# Nanobody mutations against a plasmid replication, integration and excision activator

A phenylalanine on a surface loop was the most distinctive residue of this site, with side chains from all three nanobody CDRs gathered around its ring. The target was the plasmid replication, integration and excision activator from Actinomycetota. All structures and binding effects described here were computed, and only experiments could confirm them.

Target sequence: MAIPRRIPIAFADAFPNGAYVLGVEQSNDFEKSRPGSPPVQERDRDSNLPMWVVRIMDADPTARTAELKVKIAAETAPVMPDPIPGTPFRPVELVDVLVIPWVDSNGSRPKQMFALRASGLRPAPPAAGRRNSGAAA

Starting nanobody: EVQLQESGGGLVQAGGSLRLSCAASGRTSIINAMGWFRQAPGKEREFVAEILRSSGTIYYADSVKGRFTISRDNAKNTVYLQMNSLKPEDTAVYYCAAARLGRPITYYWGQGTQVTVSS

This is the structural model for those sequences.
């Protein structure tokens, strides 16, 4: 049996508390980009679609890595769902999440790291708005 | 429980500047973001600016972009709002807000500080 390099995981299992999308930008191909020129956007090796980096916030308040980057292959920039009215925060679900384990050997000891891929974004189910608690003492 | 204390409000003429401060105390470890909302008489409380505790990602309402700047001092659990080029429309009670980004989002509020911009 061969363990796949890209491991599917259900969104609800990876983010049981949900997530918020913070931004979308193109993923640049460092090896093909030249100083003084516009950056060259990375393309997915398999699909040849443009690659995008989506920044998300894990809504788990105990998460040690609260902000994460997710790569998405898509013809156009993934569209962020609308914010919760009265806030800047945009609840999101990732479609077809893949986890890619890798080892960072740049430090004094190797570190186990995980990269994320998805095929797209979709709106999260409606959540309750915001709750008020306490005033300044 | 999270407590928030604002300071720095006052009266200023149009075109002037004010700097608001807000210090958080109590269970500050659960806070994901801090920022400012405001409420003018007869209107609903509206978002002004917010900064994420972890990365420093900043959000502004369109009505204040280019005029207001939010900043933070995480060691003091404090956020600041520098308000430049003030307009009479900016007159409101300004509330410090701390957010816990759970499901649902929980906001903790200060008591508010009055900002009055005279024409």
């Amino acid at each position: 049996m061969a363990i796949p390099r890209r491991i599917p995981i259900a969104f609800a299992d990876a983010f049981p508390n949900g997530a918020y999308v913070l931004g979308v930008e193109q993923s640049n191909d460092f090896e093909k980009s030249r100083p003084g020129s516009p950056p060259v956007q990375e393309r997915d090796r398999d699909s040849n679609l443009p690659m995008w980096v989506v920044r998300i916030m894990d809504a788990d308040p105990t998460a040690r890595t609260a902000e994460l980057k997710v790569k998405i292959a898509a013809e156009t920039a993934p569209v962020m769902p609308d914010p919760i009215p009265g806030t800047p925060f945009r609840p999101v679900e990732l479609v077809d999440v893949l986890v890619i384990p890798w080892v960072d050997s740049n430090g004094s000891r190797p570190k186990q790291m995980f990269a994320l891929r998805a095929s797209g974004l979709r709106p999260a189910p409606p959540a309750a708005g915001r709750r008020n608690s306490g005033a300044a003492a | 429980e999270v407590q928030l204390q604002e300071s720095g409000g006052g009266l200023v003429q149009a075109g002037g500047s004010l700097r608001l401060s807000c210090a958080a105390s109590g269970r500050t470890s659960i806070i994901n973001a801090m920022g400012w909302f405001r409420q003018a008489p007869g209107k609903e409380r509206e978002f002004v600016a917010e900064i994420l505790r972890s990365s420093g990602t900043i959000y502004y309402a369109d009505s204040v972009k280019g005029r207001f700047t939010i900043s933070r001092d995480n060691a003091k659990n404090t956020v600041y709002l520098q308000m430049n080029s003030l307009k009479p429309e900016d007159t409101a009670v300004y509330y410090c807000a701390a957010a816990r980004l759970g499901r649902p989002i929980t906001y903790y509020w200060g008591q508010g500080t009055q900002v009055t911009v005279s024409s």

Numbering runs sequentially along each chain and follows no antibody scheme. At the start, the target's phenylalanine, F89, was contacted by binder residues A33, E50, L52, L101 and I105. CDR2 also hydrogen-bonded to target E67, while CDR3 lay against target Y20 and the C-terminal tail. Each mutant was made from the best design so far, called the template, and compared with it.

1. Y108→I in CDR3 was predicted to bind worse. The tyrosine had only grazed target S133, and the isoleucine made no lasting contact with the target. So small a change at the interface did not explain the loss.

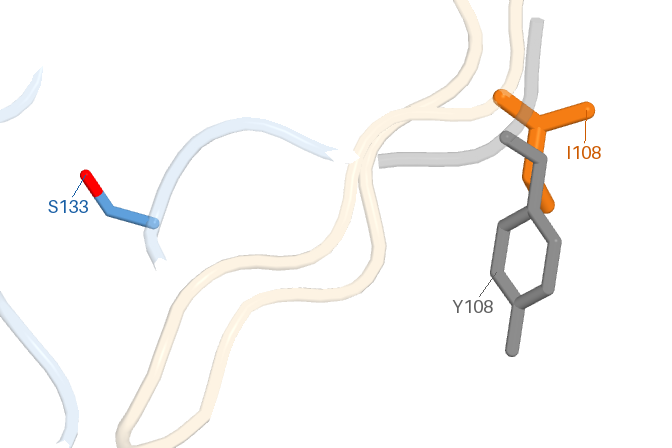
Y108→I near target S133, with the old side chain in gray, the new one in orange and the target in blue. Dashes in these pictures mark polar contacts in a single prediction; the text goes by what most predictions agree on, which may be fewer bonds.

2. Y107→E in CDR3 was predicted to impair binding severely. The tyrosine had rested against target T87 and R130, while its backbone hydrogen-bonded to the backbone of target R131 and S133. With glutamate, the nanobody could not be placed reliably, so any advantage from putting an acid near the tail's arginines went unseen.

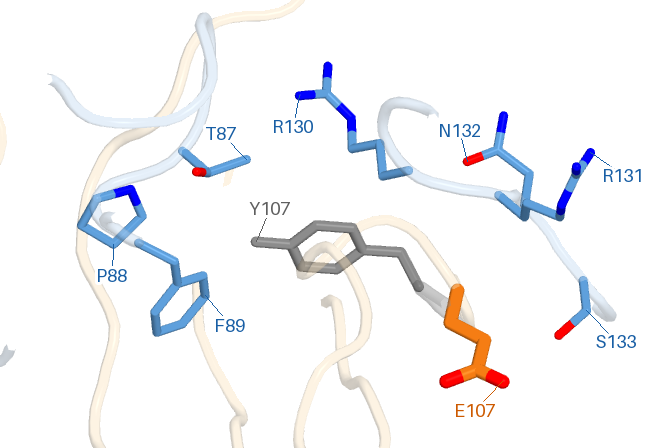
Y107→E laid onto the template's pose, with target T87 to F89 and R130 to S133.

3. P104→E in CDR3 strengthened the modelled interaction, and this mutant became the template. The proline had brushed target G129 and R131, whereas the glutamate lay against target A128 in a shifted pose. A negative charge may have suited the arginine-bearing tail, or removing the rigid proline may have let the loop settle differently.

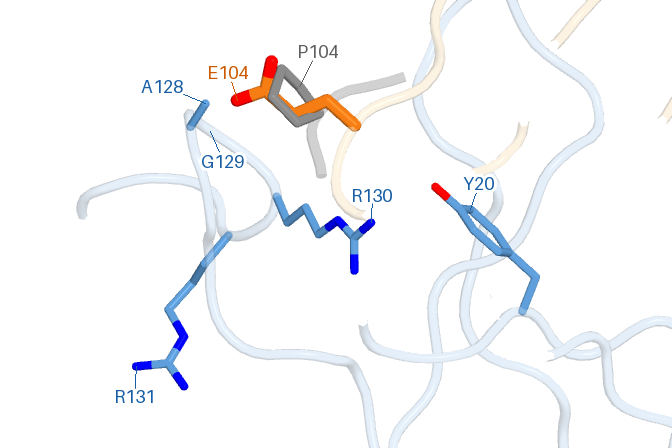
P104→E with target Y20 and A128 to R131.

4. S55→V in CDR2 was predicted to improve binding and was carried forward. The serine's hydrogen bond to target E67 gave way to valine packing against target A66 and E67. The pose shifted again: binder S54 lost its own bond to E67, binder L52 and Y59 picked up contact with target F89, and binder R103 gained a backbone hydrogen bond with target N17. Nonpolar packing and the new seating apparently outweighed the lost polar bonds.

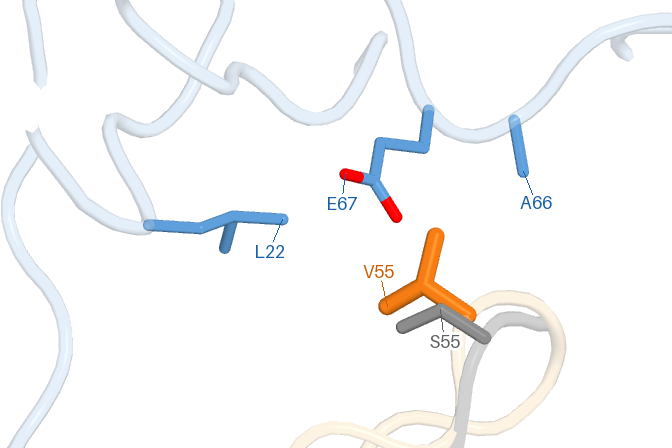
S55→V with target L22, A66 and E67, the old binder laid onto the new pose.

5. R103→K in CDR3 left predicted binding about the same, and the template stood. Like arginine, lysine hydrogen-bonded to the backbone of target P16 and leaned on target N17. The backbone bond with N17 disappeared at no evident cost.

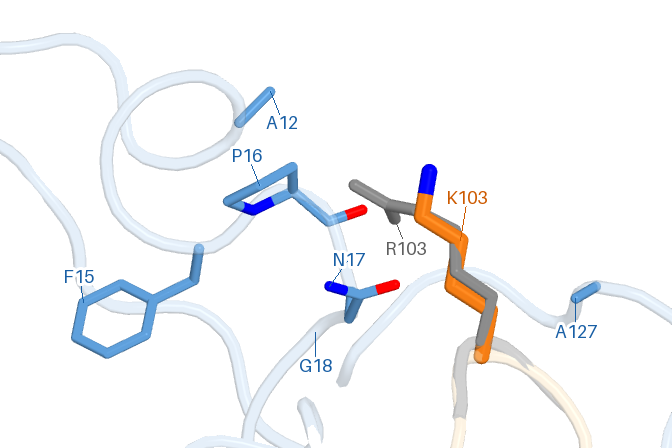
R103→K beside target F15, P16, N17 and G18.

6. L101→Y in CDR3 made the nanobody far less likely to bind, by the model. Leucine had nestled among target Y20, M57 and F89, and the mutant had no dependable pose. This hydrophobic hollow probably lacked room for a larger ring with a polar tip.

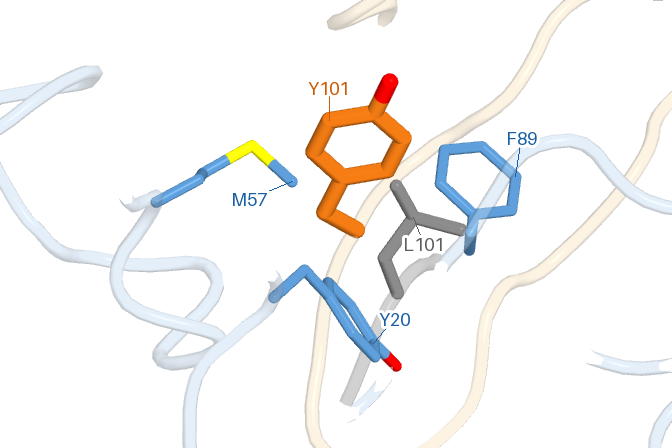
L101→Y among target Y20, M57 and F89.

7. Y108→N was expected to hurt binding. Neither residue held a steady contact with the target, but binder R103 lost its backbone bond with target N17, and binder E104 lost the packing it had by then acquired against target R131. Since isoleucine had also fared worse, the tyrosine may have supported the shape of CDR3.

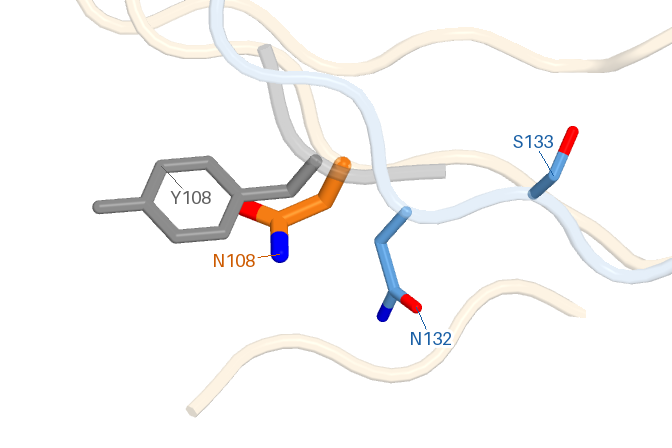
Y108→N near target N132 and S133.

8. A33→L in CDR1 greatly weakened the modelled interaction. The alanine's methyl group had sat directly against target F89, and no trustworthy placement emerged with leucine. The longer side chain probably took up space that the target's ring needed.

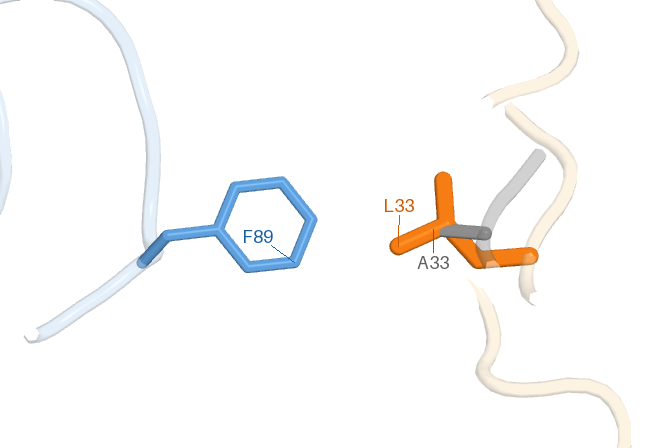
A33→L beside target F89.

9. Y59→I in CDR2 was predicted to bind much worse. Tyrosine had spanned target P88 and F89, while isoleucine reached only P88. Aromatic rings stack well against both proline and phenylalanine, and a shorter, branched side chain seemed a poor substitute.

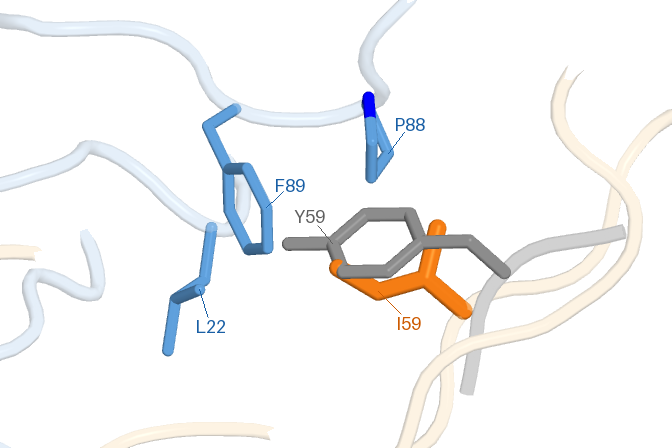
Y59→I with target L22, P88 and F89.

10. E104→R made little difference to predicted binding and was not kept. The glutamate had formed a salt bridge with target R131, whereas arginine only skimmed target R130 and R131. Tolerance of this charge reversal suggested that the earlier gain owed more to removing proline than to adding an acid.

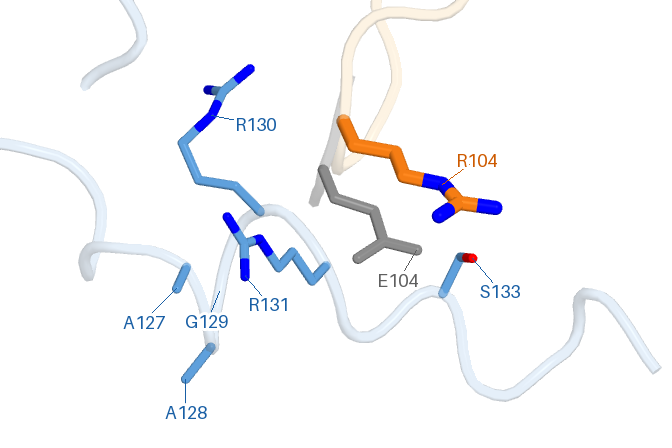
E104→R with target A127 to R131 and S133.

11. G56→P in CDR2 was expected neither to help nor to hurt, and glycine stayed. Neither residue made a persistent contact with the target, and the loop apparently accommodated the stiffer backbone.

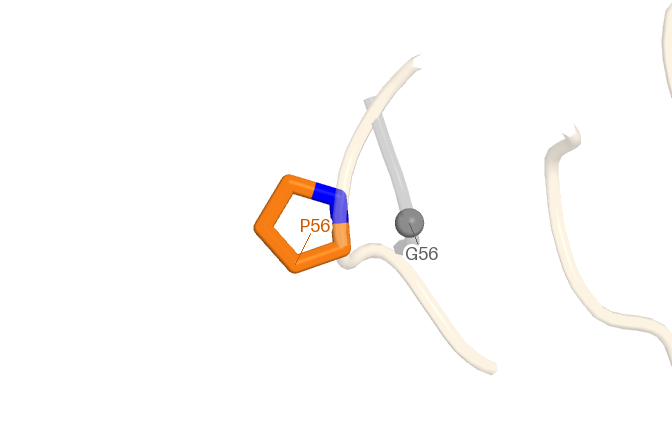
G56→P, with no target residue close enough to be drawn.

12. R103→W left the modelled interaction about as strong as before and was not adopted. Tryptophan kept a hydrogen bond to the backbone of target P16 and spread over target P16, N17, G18 and R130. The backbone bond with N17 was lost, as was the packing of binder E104 against target R131, which may have offset the wider contact.

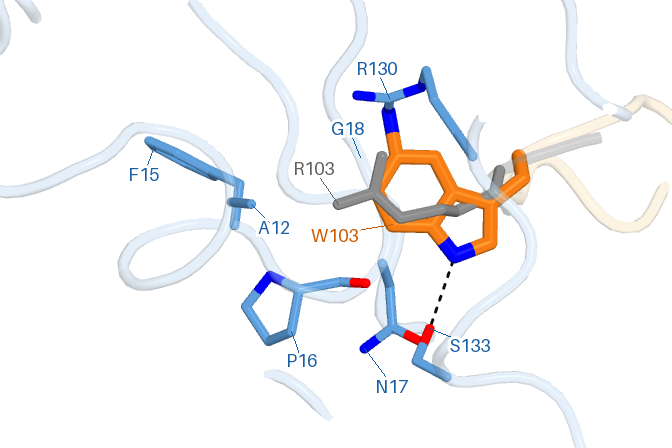
R103→W with target P16, N17, G18 and R130.

13. Y107→E, repeated on the newer template, was again predicted to bind far worse. Here the tyrosine's only steady partner had been target T87, yet the mutant once more lacked a reliable pose. The penalty therefore did not seem to depend on the tail contacts seen in the starting design.

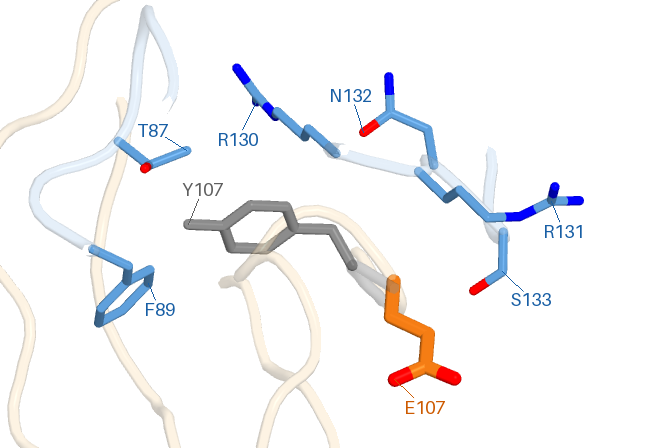
Y107→E laid onto the template's pose, with target T87, F89 and R130 to S133.

14. I105→L in CDR3 was predicted to bind about equally well, so isoleucine remained. Leucine preserved the contacts with target I84 and F89 but gave up the one with target Y20. Either branched aliphatic shape appeared to suit this edge of the hydrophobic patch.

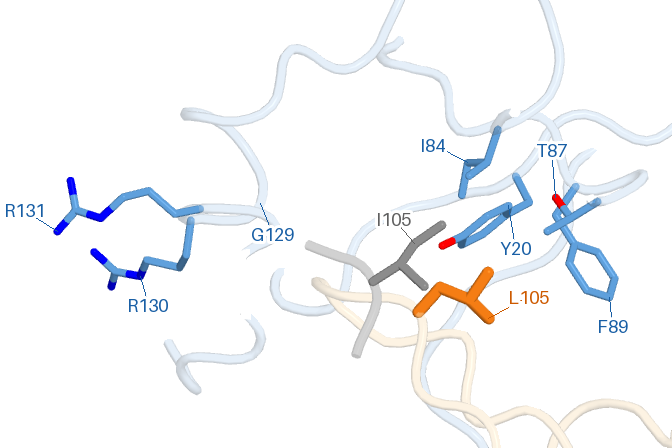
I105→L with target Y20, I84, T87 and F89.

15. S29→F in CDR1 had no appreciable effect on predicted binding and was set aside. Both residues made only glancing contact with target P61, so the added ring seemed too peripheral to contribute.

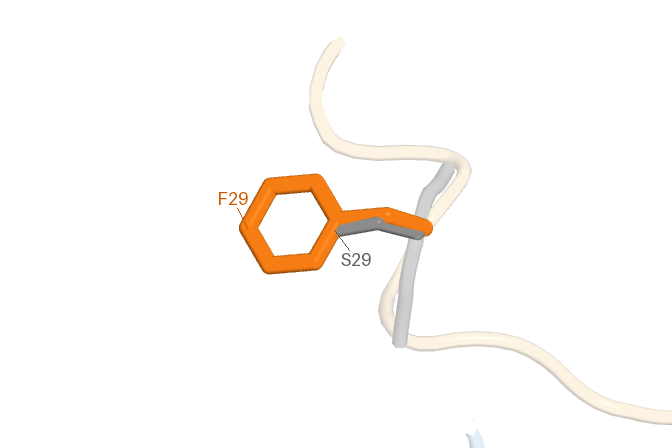
S29→F, with no target residue near enough to appear.

16. Y107→R left the nanobody about as likely to bind, by the model, and the template was unchanged. Tyrosine's packing against target T87 dwindled to light contact with T87 and F89, and binder I105 came away from target Y20. A ring was thus apparently dispensable. Glutamate's penalty may have come from its negative charge or shorter reach, though the contacts did not settle this.

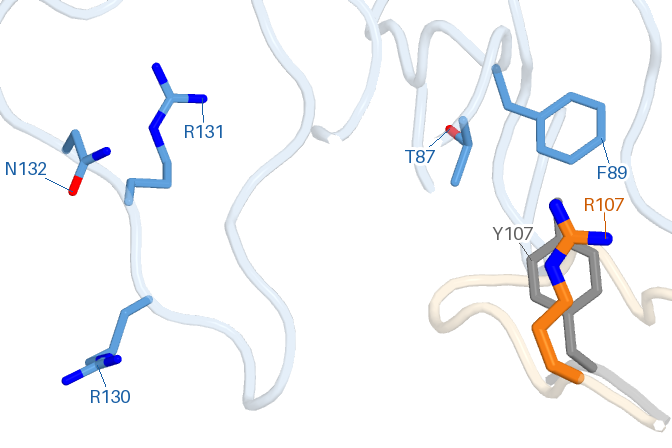
Y107→R with target T87, F89 and R130 to N132.

17. Y59→E was expected to hurt binding badly. Like isoleucine, glutamate kept contact with target P88 and lost target F89, and binder E104 also stopped packing against target R131. The shared result from such different replacements pointed to the tyrosine ring's reach to F89 as the likely requirement.

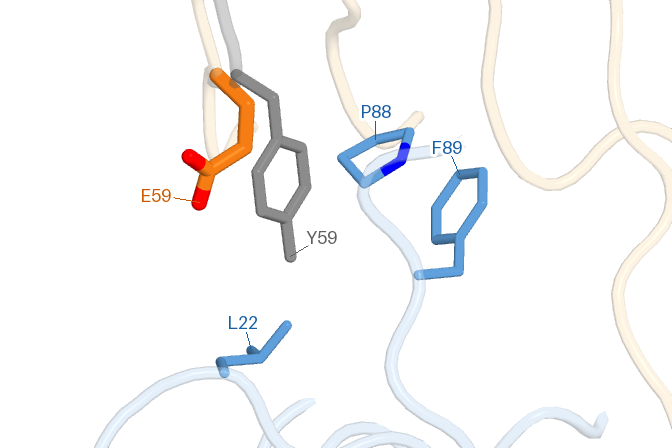
Y59→E with target L22, P88 and F89.

18. S54→R in CDR2 was predicted to bind better and was kept. The serine had made only faint contact with target A66. Arginine lay against A66 and hydrogen-bonded to the backbone of target P61 and A63. Its length probably brought the guanidinium group within range of carbonyl oxygens that serine could not reach.

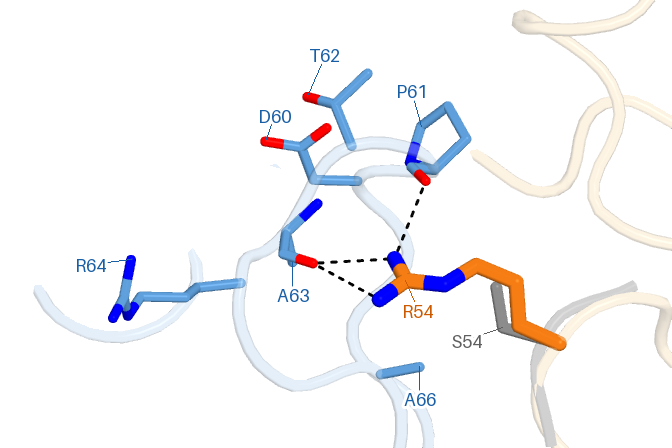
S54→R with target D60 to R64 and A66.

The best design overall carried S54→R/S55→V/P104→E. It was predicted to bind far better than the starting nanobody, and its interface was modelled with confidence.

Final nanobody: EVQLQESGGGLVQAGGSLRLSCAASGRTSIINAMGWFRQAPGKEREFVAEILRRVGTIYYADSVKGRFTISRDNAKNTVYLQMNSLKPEDTAVYYCAAARLGREITYYWGQGTQVTVSS

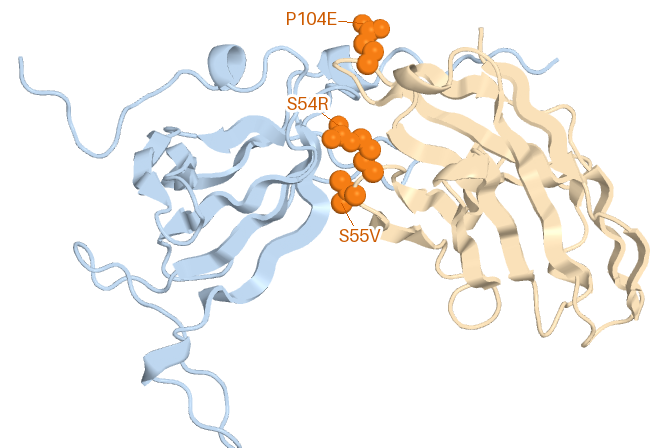
The whole final complex, with the target in pale blue, the binder in pale orange and the side chains that differ from the start as orange spheres.

The predictions favored, above all, a close fit around target F89 and its neighbors Y20, M57 and P88. On the binder, that meant a small residue at 33, a tyrosine at 59 reaching both P88 and F89, leucine at 101, and isoleucine or leucine at 105. The bulkier residues tried at 33 and 101 and the nonaromatic ones tried at 59 all carried large predicted penalties.

The predicted gains came at the rim. In CDR2, the models favored a long hydrogen-bond donor at 54, directed at the backbone of target P61 and A63, and a compact nonpolar residue at 55, against target A66 and E67. In CDR3, they preferred glutamate to proline at 104, with arginine serving about as well. Binder position 103 accepted arginine, lysine or tryptophan, each able to donate a hydrogen bond to the backbone of target P16, and positions 29 and 56 were indifferent to the mutations tried. Finally, the predictions favored tyrosine or arginine at 107, avoiding glutamate there, and keeping Y108 even though it scarcely met the target.